A nanobody against a DUF4390 domain-containing protein from Methylococcaceae

The site posed a problem of mixed chemistry. Strands and a short helix brought aromatic and aliphatic side chains together, with arginines close by, while a neighbouring serine-rich turn offered mostly hydroxyls and backbone. A binder had to cover the greasy surface without stranding polar groups that would otherwise be paired with water.

Target sequence: MIPRWTRWLLPLALCHGLQGRAAEYGFRILDAQLVPVADQYALNADIDYRFSAPAIDALEHGVPLTVVIQFKIQRHRDYWLDETLLSESRRFFIHYHPLAKTYQIANESSGATRDFASLRALLDALGEIRGWRALPRAAFAPGREYWAGLAAKLDIEALPLPLRPLAYVSPGWYLGSPWFRWRVSG

Starting nanobody (VHH): QVQLVESGGGLVQAGGSLRLSCAASGRTSSIVAMGWFRQAPGKEREFVAAITWNGVDTYYADSVKGRFTISRDNAKNTVYLQMNSLKPEDTAVYYCAATNNIFGDLTDEGDYDYWGQGTQVTVSS

This is the structural model for those sequences.
């Protein structure tokens, strides 16, 4: 007699095949939280970046790619629109250096750069957010409800002009994650 | 793990110059920026200057712009702070710092993971 739970193996096999296709590209927030660091709260997060074949091909042919990480914190208000306490985007340029055979992240605002031997190593590092300072701990009042949100996307408007129209009509260039939202206690 | 060693501190007369050095060793391949901070007696530590590891972008506190220059020697994993037109107000312990955090603000001491021991700079009137 086949157990009732074994009837789910067919969906599991279909999910495996679909997961193989779905796992080809797209950004996904795996986890995010605010942690206390001295007198501040800081964002820690894990982001799974999976670039599509056209994005990888463009990168390896010298097209710089821009990843945008969006982060916000809002205070809930019972009878009004939520108050935005923090809304920031950080932009990271990704570039391939064919002579050095290295991949580079550059932080747009700080100019800080880091080189990697592989795109996988670069994406793992870009996906491991640690110590992104957010707000003073005093900004969170006790007994108030706060929400945080995190998302990541590929900035199609940062592509070179000749590539941009093709990218707008091509699903492989829409790599952005859903918003990941979580409650933050004051 | 990164180790930082400062040198070049000392006593100098107002209007004089000093050059601080900071040698980085250990796992320096992960460093994205280095900077200088200073702490005068009875004051909080403050940002002075920072440079990205590739040497291209530099940042300065307003109080030192035009007088101090940060630079990097790629061959020696060493960052320099050239301090010209020194004033008695520049008297402090100067700390070298390094960060591997690509998400951080290079002017905020909280984003720096590695610190040197500090070197005394004293500017006499």
């Amino acid at each position: 007699m086949i157990p009732r739970w074994t009837r789910w193996l067919l969906p599991l096999a279909l999910c495996h095949g679909l997961q193989g296709r779905a796992a080809e590209y797209g950004f996904r927030i795996l986890d995010a939280q605010l942690v206390p660091v001295a007198d501040q709260y800081a964002l820690n997060a894990d982001i799974d970046y999976r670039f599509s074949a056209p994005a990888i091909d463009a990168l390896e042919h010298g097209v710089p790619l821009t990843v945008v990480i969006q982060f916000k914190i809002q205070r809930h208000r019972d009878y009004w629109l939520d108050e935005t306490l923090l809304s920031e985007s950080r932009r990271f340029f990704i570039h391939y250096h064919p002579l050095a055979k290295t991949y580079q992240i550059a932080n747009e605002s700080s100019g800080a750069t880091r080189d990697f031997a592989s795109l996988r190593a670069l994406l793992d590092a870009l996906g491991e957010i640690r110590g992104w300072r957010a707000l003073p701990r005093a900004a969170f009042a006790p007994g108030r409800e706060y929400w945080a949100g995190l998302a990541a996307k590929l900035d199609i408007e940062a592509l070179p002009l000749p590539l941009r129209p093709l990218a707008y009509v091509s699903p492989g260039w829409y790599l952005g994650s859903p918003w990941f939202r979580w409650r933050v206690s004051g | 793990q990164v180790q930082l060693v400062e040198s070049g501190g000392g006593l100098v007369q107002a209007g004089g110059s000093l050059r601080l050095s900071c040698a980085a060793s250990g796992r320096t391949s992960s460093i994205v920026a280095m900077g200088w901070f200073r702490q005068a007696p009875g004051k909080e530590r403050e940002f002075v200057a920072a440079i990205t590891w590739n040497g291209v972008d530099t940042y300065y506190a307003d109080s030192v712009k035009g007088r101090f220059t940060i630079s990097r020697d790629n061959a020696k994993n060493t960052v320099y702070l050239q301090m010209n037109s020194l004033k008695p107000e520049d008297t402090a312990v100067y700390y070298c710092a390094a960060t591997n955090n690509i998400f951080g603000d290079l002017t905020d001491e909280g984003d720096y993971d590695y610190w040197g021991q500090g070197t005394q700079v004293t500017v006499s009137s």

Numbering ran sequentially along each chain, with no antibody scheme applied. All structures and binding changes here were computed, and none was measured. Each step applied one or more swaps to the baseline, the best design up to that point.

In the starting model, the binder's CDR3 set F103 among target F92, L126, E128, I129 and W132, with I102 against target I105 and L106 against target S110. Binder D111 formed a salt bridge with target R133. From CDR1 and CDR2, V32, T52 and Y59 lay along the target's stretch from S109 to R114.

Step 1 was V32→H/N101→T/I102→E, which was classed as strongly affinity-reducing in the prediction. V32 had rested on target A112 and R114, N101 had only grazed target R130 and G131, and I102 had lain against target I105. The variant had no reliable pose. Putting a carboxylate on a nonpolar contact was a plausible cost, but the swaps could not be separated, and all were dropped.

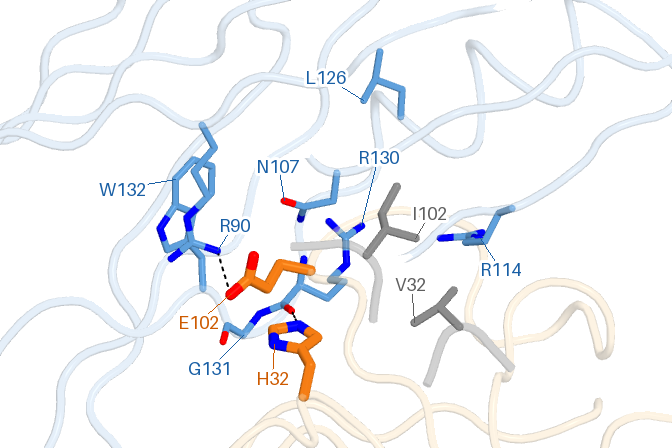
I102→E and V32→H near target R90, N107, R114 and L126, with old side chains gray, new ones orange and target residues blue. The close-ups each come from a single predicted structure, whose polar contacts are dashed; only those that persist from model to model count as bonds in the text.

Step 2 was F103→L, and the predicted result, in a word, was better. Leucine kept the backbone hydrogen bond to target R90 and the packing on F92, L126 and I129, while giving up the ring's contacts with E128 and W132. Binder N100 also gained a backbone hydrogen bond to target R114. A smaller hydrophobe may have let the loop settle more comfortably. This became the baseline.

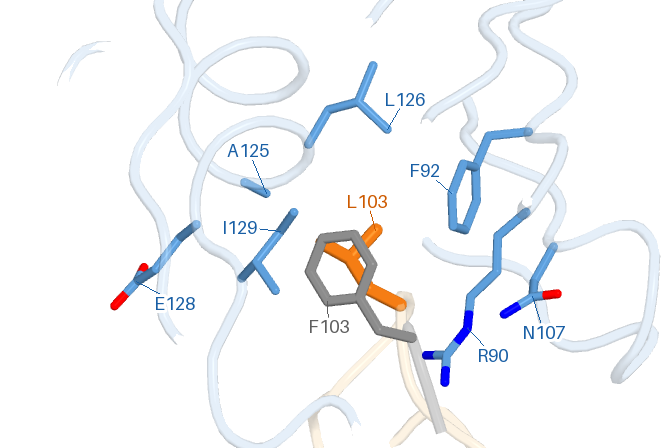
F103→L among target R90, F92, L126 and I129.

Step 3, L106→A, likely made a much looser binder than the baseline. Leucine had leaned on target S110, and with alanine the model could not place the binder with confidence. That modest contact hardly explained so large a loss, so the leucine may also have supported the shape of CDR3. L106 stayed.

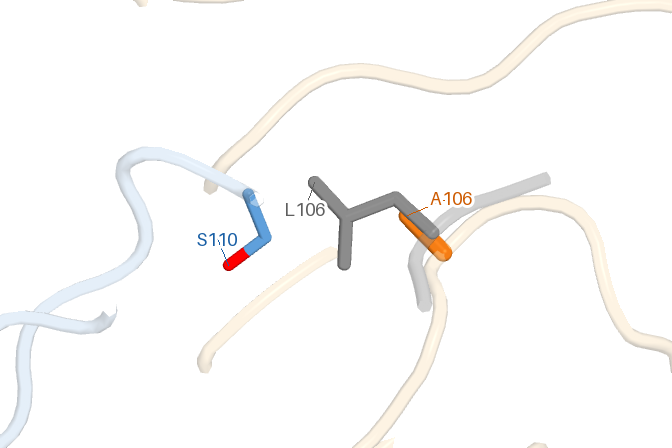
L106→A beside target S110.

With L103→G in step 4, the predicted affinity fell steeply. No dependable pose remained. Glycine removed the side chain that had covered target F92, L126 and I129 and made the backbone more flexible, either of which could have unseated the loop. Leucine was retained.

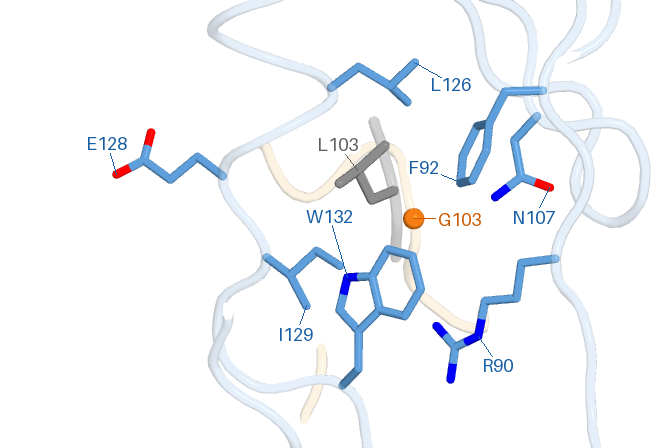
L103→G facing target F92, L126, I129 and W132.

In step 5, D57→Q left predicted binding about where it was. Both side chains merely brushed target S110 and G111. Elsewhere, binder N54 gained a hydrogen bond to the backbone of target G111, and binder V32 slipped off target A112. Removing the negative charge seemed to achieve little on its own, and the swap was not kept.

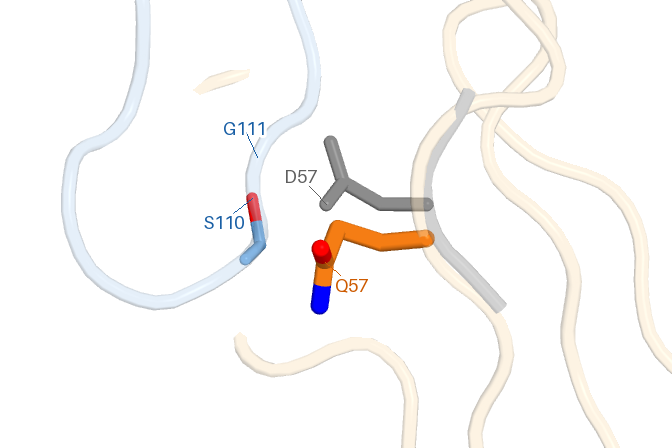
D57→Q next to target S110 and G111.

The step 6 binder, carrying L106→Q, was predicted to underperform the baseline by a wide margin. Glutamine replaced leucine's packing on target S110 with a hydrogen bond to it, while binder V32 lost target A112 and binder T52 lost target G111. The new bond evidently did not make up for the leucine. Together with the alanine result, this suggested that the position needed nonpolar bulk, and the baseline stood.

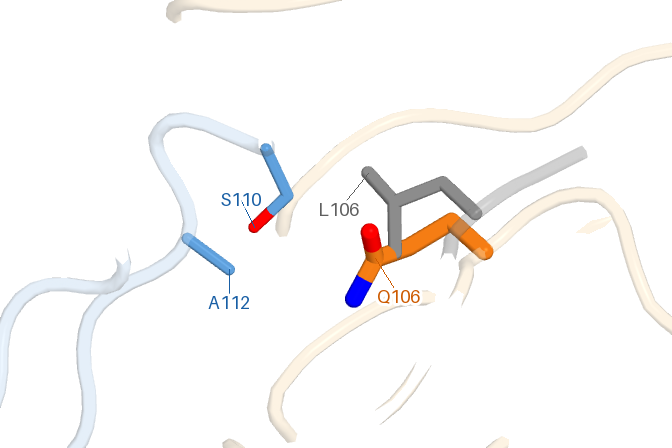
L106→Q near target S110 and A112.

Step 7, L103→I, was classed as affinity-neutral by the model. Isoleucine covered the same target F92, L126 and I129, kept the backbone hydrogen bond to R90 and added another to N107. The patch appeared to accept either branching pattern in an aliphatic side chain of this size. With nothing gained overall, leucine stayed.

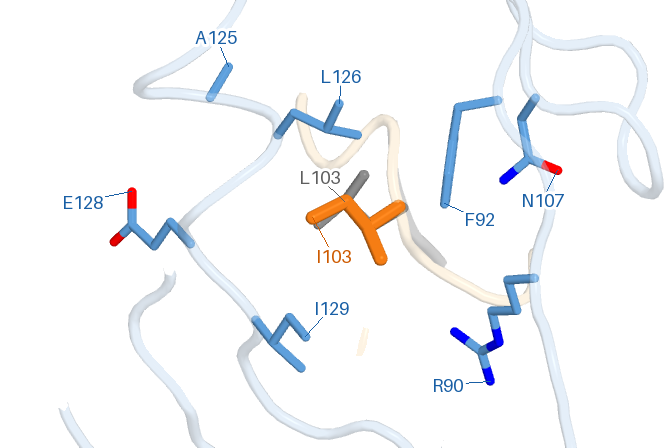
L103→I among target R90, F92, N107, L126 and I129.

For step 8, Y59→D, the one-word forecast was neutral. Tyrosine had packed on target S110 and hydrogen-bonded to the backbone of S109 and S110, whereas aspartate made no lasting contact. Those interactions had looked useful but apparently contributed little, perhaps because water could satisfy the turn about as well. The baseline kept its tyrosine.

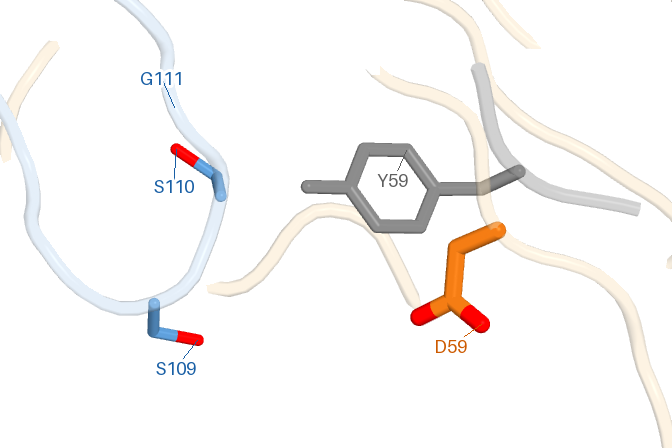
Y59→D by target S109, S110 and G111.

Step 9, T52→V, likely made the binder neither tighter nor looser. Threonine had touched target G111 and A112. Valine touched only A112, and binder V32 lost its own contact with that residue. The two side chains are nearly the same shape, so the result suggested that the hydroxyl mattered little. The swap was set aside.

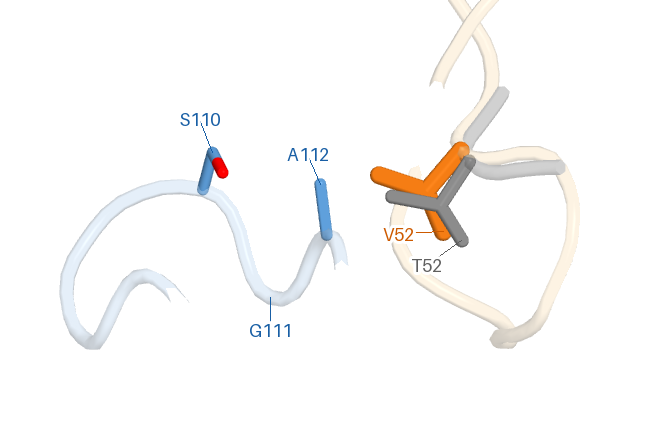
T52→V alongside target S110, G111 and A112.

With D57→R/E109→L/D113→A in step 10, the computed affinity rose. Where aspartate had scarcely reached the target, R57 lay along target S110 and G111 and hydrogen-bonded to the backbone of E108 and S109. Binder N54 gained a bond to the backbone of target G111. In exchange, binder V32 lost target A112, T52 lost target G111, and Y59 lost its bond to target S109.

Arginine's length and hydrogen-bond donors suit a turn with exposed carbonyls, and binder positions 109 and 113 made no steady contact before or after. Still, the swaps together removed three acidic groups, so a charge or loop-shape effect was also possible, and none could take sole credit. All three entered the new baseline.

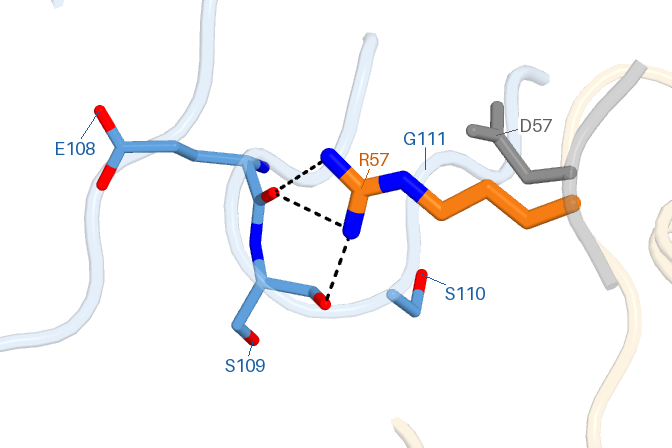
D57→R at the turn formed by target E108, S109, S110 and G111.

In step 11, V32→A/L106→V/T107→Y shifted predicted binding very unfavorably. V32 had rested on target R114 and L106 on target S110, while binder T107 had no steady partner. The variant could not be posed reliably. Shortening L106 echoed the earlier loss with alanine, although the other swaps may have contributed. None was kept.

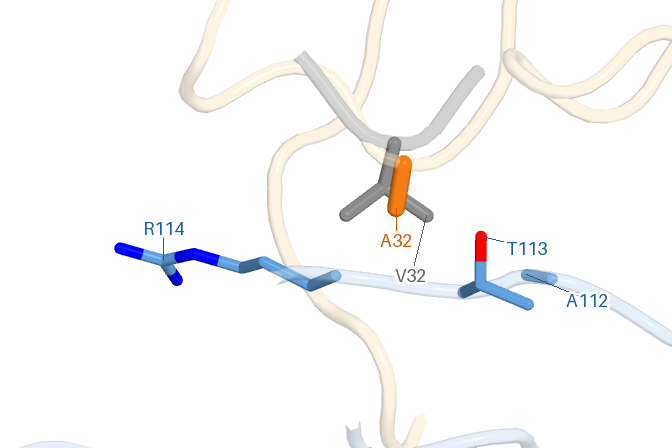
V32→A near target A112, T113 and R114.

The step 12 binder, carrying L103→N, fell short of the baseline in the prediction. In this baseline, leucine packed on target F92, L126, I129 and W132. Asparagine kept only the F92 packing and formed hydrogen bonds to the backbone of L126 and E128, plus one from its own backbone to R90. Binder N101 gained a bond to the backbone of target R130 and V32 regained target A112, but I102 lost target R114. The added polar contacts apparently could not repay the lost hydrophobic burial, so leucine remained.

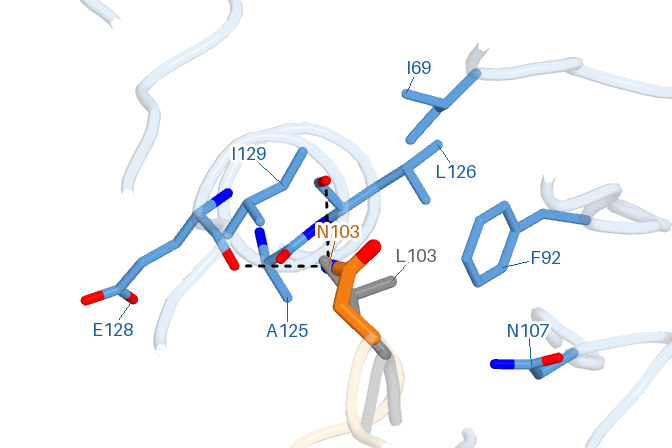
L103→N among target F92, L126, E128 and I129.

Step 13, I102→D, was classed as strongly affinity-reducing by the model. Isoleucine had spanned target I105, A112, T113 and R114, with its backbone hydrogen-bonded to N107. With aspartate there was no trustworthy pose. Although an arginine was nearby, a short carboxylate probably cost too much to desolvate and covered too little of this surface. The swap was discarded.

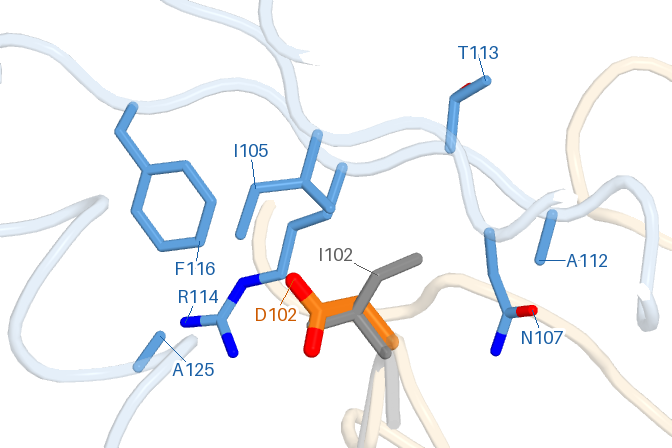
I102→D, laid onto the earlier design's pose, near target I105, N107, A112, T113 and R114.

Step 14 was V32→L/Y59→W/L103→I, and the predicted verdict was far worse. No convincing pose survived to replace V32 on target R114, Y59 on target S110 or L103 on the hydrophobic patch. Isoleucine alone had been tolerated in an earlier baseline, which cast suspicion on the added bulk at binder positions 32 and 59, though neither enlargement was isolated. The baseline was unchanged.

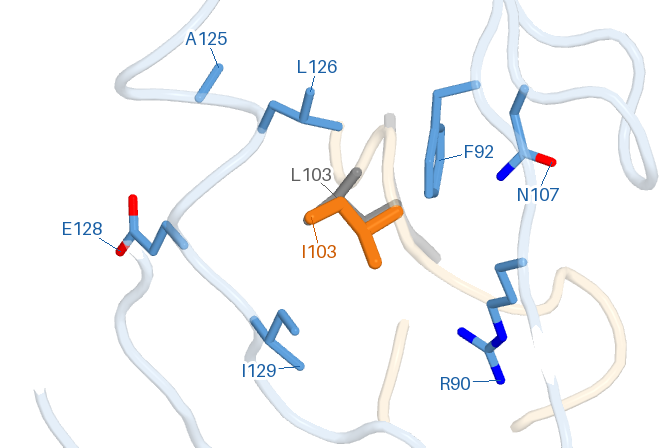
L103→I facing target R90, F92, L126 and I129.

Step 15, V32→Y/N101→D/I102→P, likely made a far looser binder. The variant found no settled placement. Proline lacks a backbone NH and restricts the loop, so it may have disturbed both the bond from I102 to target N107 and the packing around it. A large ring by target R114 and a new charge near target R130 were also possible causes. All three swaps were dropped.

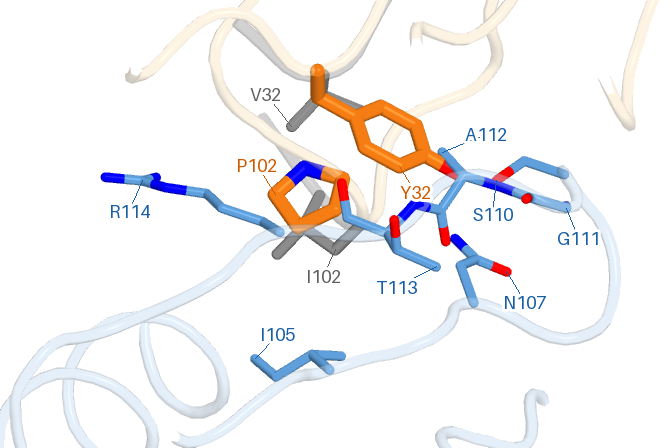
I102→P and V32→Y, laid onto the earlier design's pose, near target I105, N107, A112 and R114.

With V32→D/R57→K/L103→Q in step 16, the modelled affinity dropped sharply. Again the pose was uncertain. The swaps made the nonpolar contacts at binder positions 32 and 103 polar and removed the guanidinium that had reached the target's E108–S109 backbone. This step could not show how the loss was shared among them, and the baseline held.

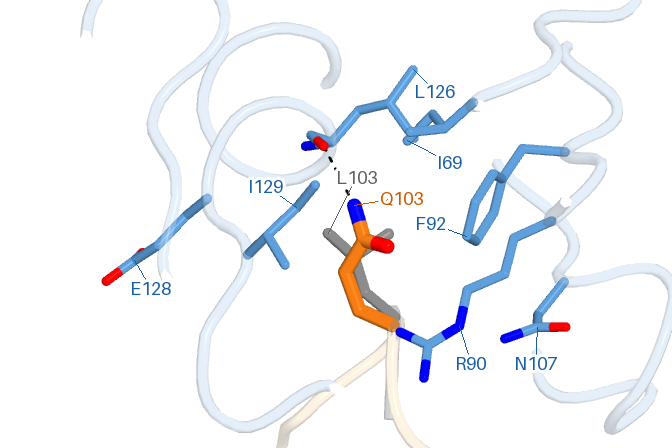
L103→Q near target R90, F92, L126 and I129.

In step 17, L103→Q alone shifted predicted binding unfavorably. Glutamine touched target F92, hydrogen-bonded to the backbone of L126 and made a backbone bond to R90, but it lost leucine's packing on L126, I129 and W132. Binder I102 also came off target R114. As with asparagine, an amide seemed a poor substitute for hydrocarbon. The loss was milder than in step 16, implying that the other swaps there had added damage. Leucine was kept.

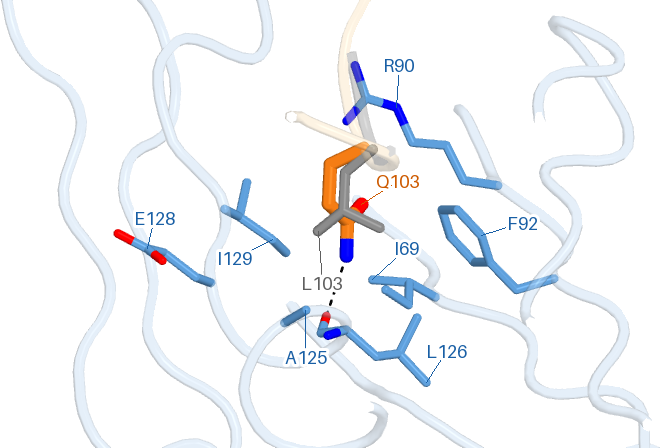
L103→Q among target F92, A125, L126 and I129.

The best design overall was the step 10 baseline, carrying D57→R/F103→L/E109→L/D113→A. It was predicted to bind far better than the start, and its interface was modelled with confidence.

Final sequence: QVQLVESGGGLVQAGGSLRLSCAASGRTSSIVAMGWFRQAPGKEREFVAAITWNGVRTYYADSVKGRFTISRDNAKNTVYLQMNSLKPEDTAVYYCAATNNILGDLTDLGDYAYWGQGTQVTVSS

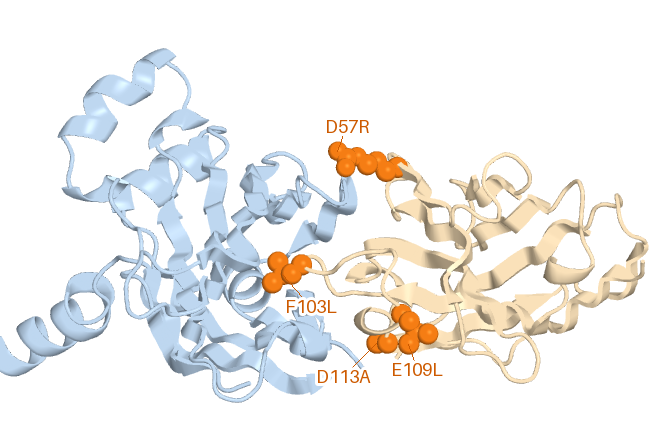
The whole final complex, with the target pale blue, the binder pale orange and side chains that differ from the start as orange spheres.

For this target, the predictions favored a binder anchored by nonpolar side chains in CDR3. Position 103 needed a medium aliphatic residue against target F92, L126, I129 and W132. Leucine and isoleucine did about equally well, phenylalanine and the amides did less well, and glycine did very poorly. Position 102 favored isoleucine over aspartate on the surface around target I105 and A112. Position 106 favored leucine beside target S110, with both a shorter and a polar replacement proving costly.

Around that core, the favored design placed R57 along the target's E108–G111 turn and had fewer acidic side chains, benefits seen only in combination. Binder N54 and N100 added hydrogen bonds to target G111 and R114, and binder D108 formed a salt bridge with target R133, though these were not tested directly. Binder positions 52 and 59 each tolerated the single swap tried there. V32 looked safest left alone, since every variant that changed it fared badly, although it was never changed by itself. Above all, the predictions argued against trading hydrophobic packing at binder positions 102, 103 and 106 for charge, empty space or extra hydrogen bonds.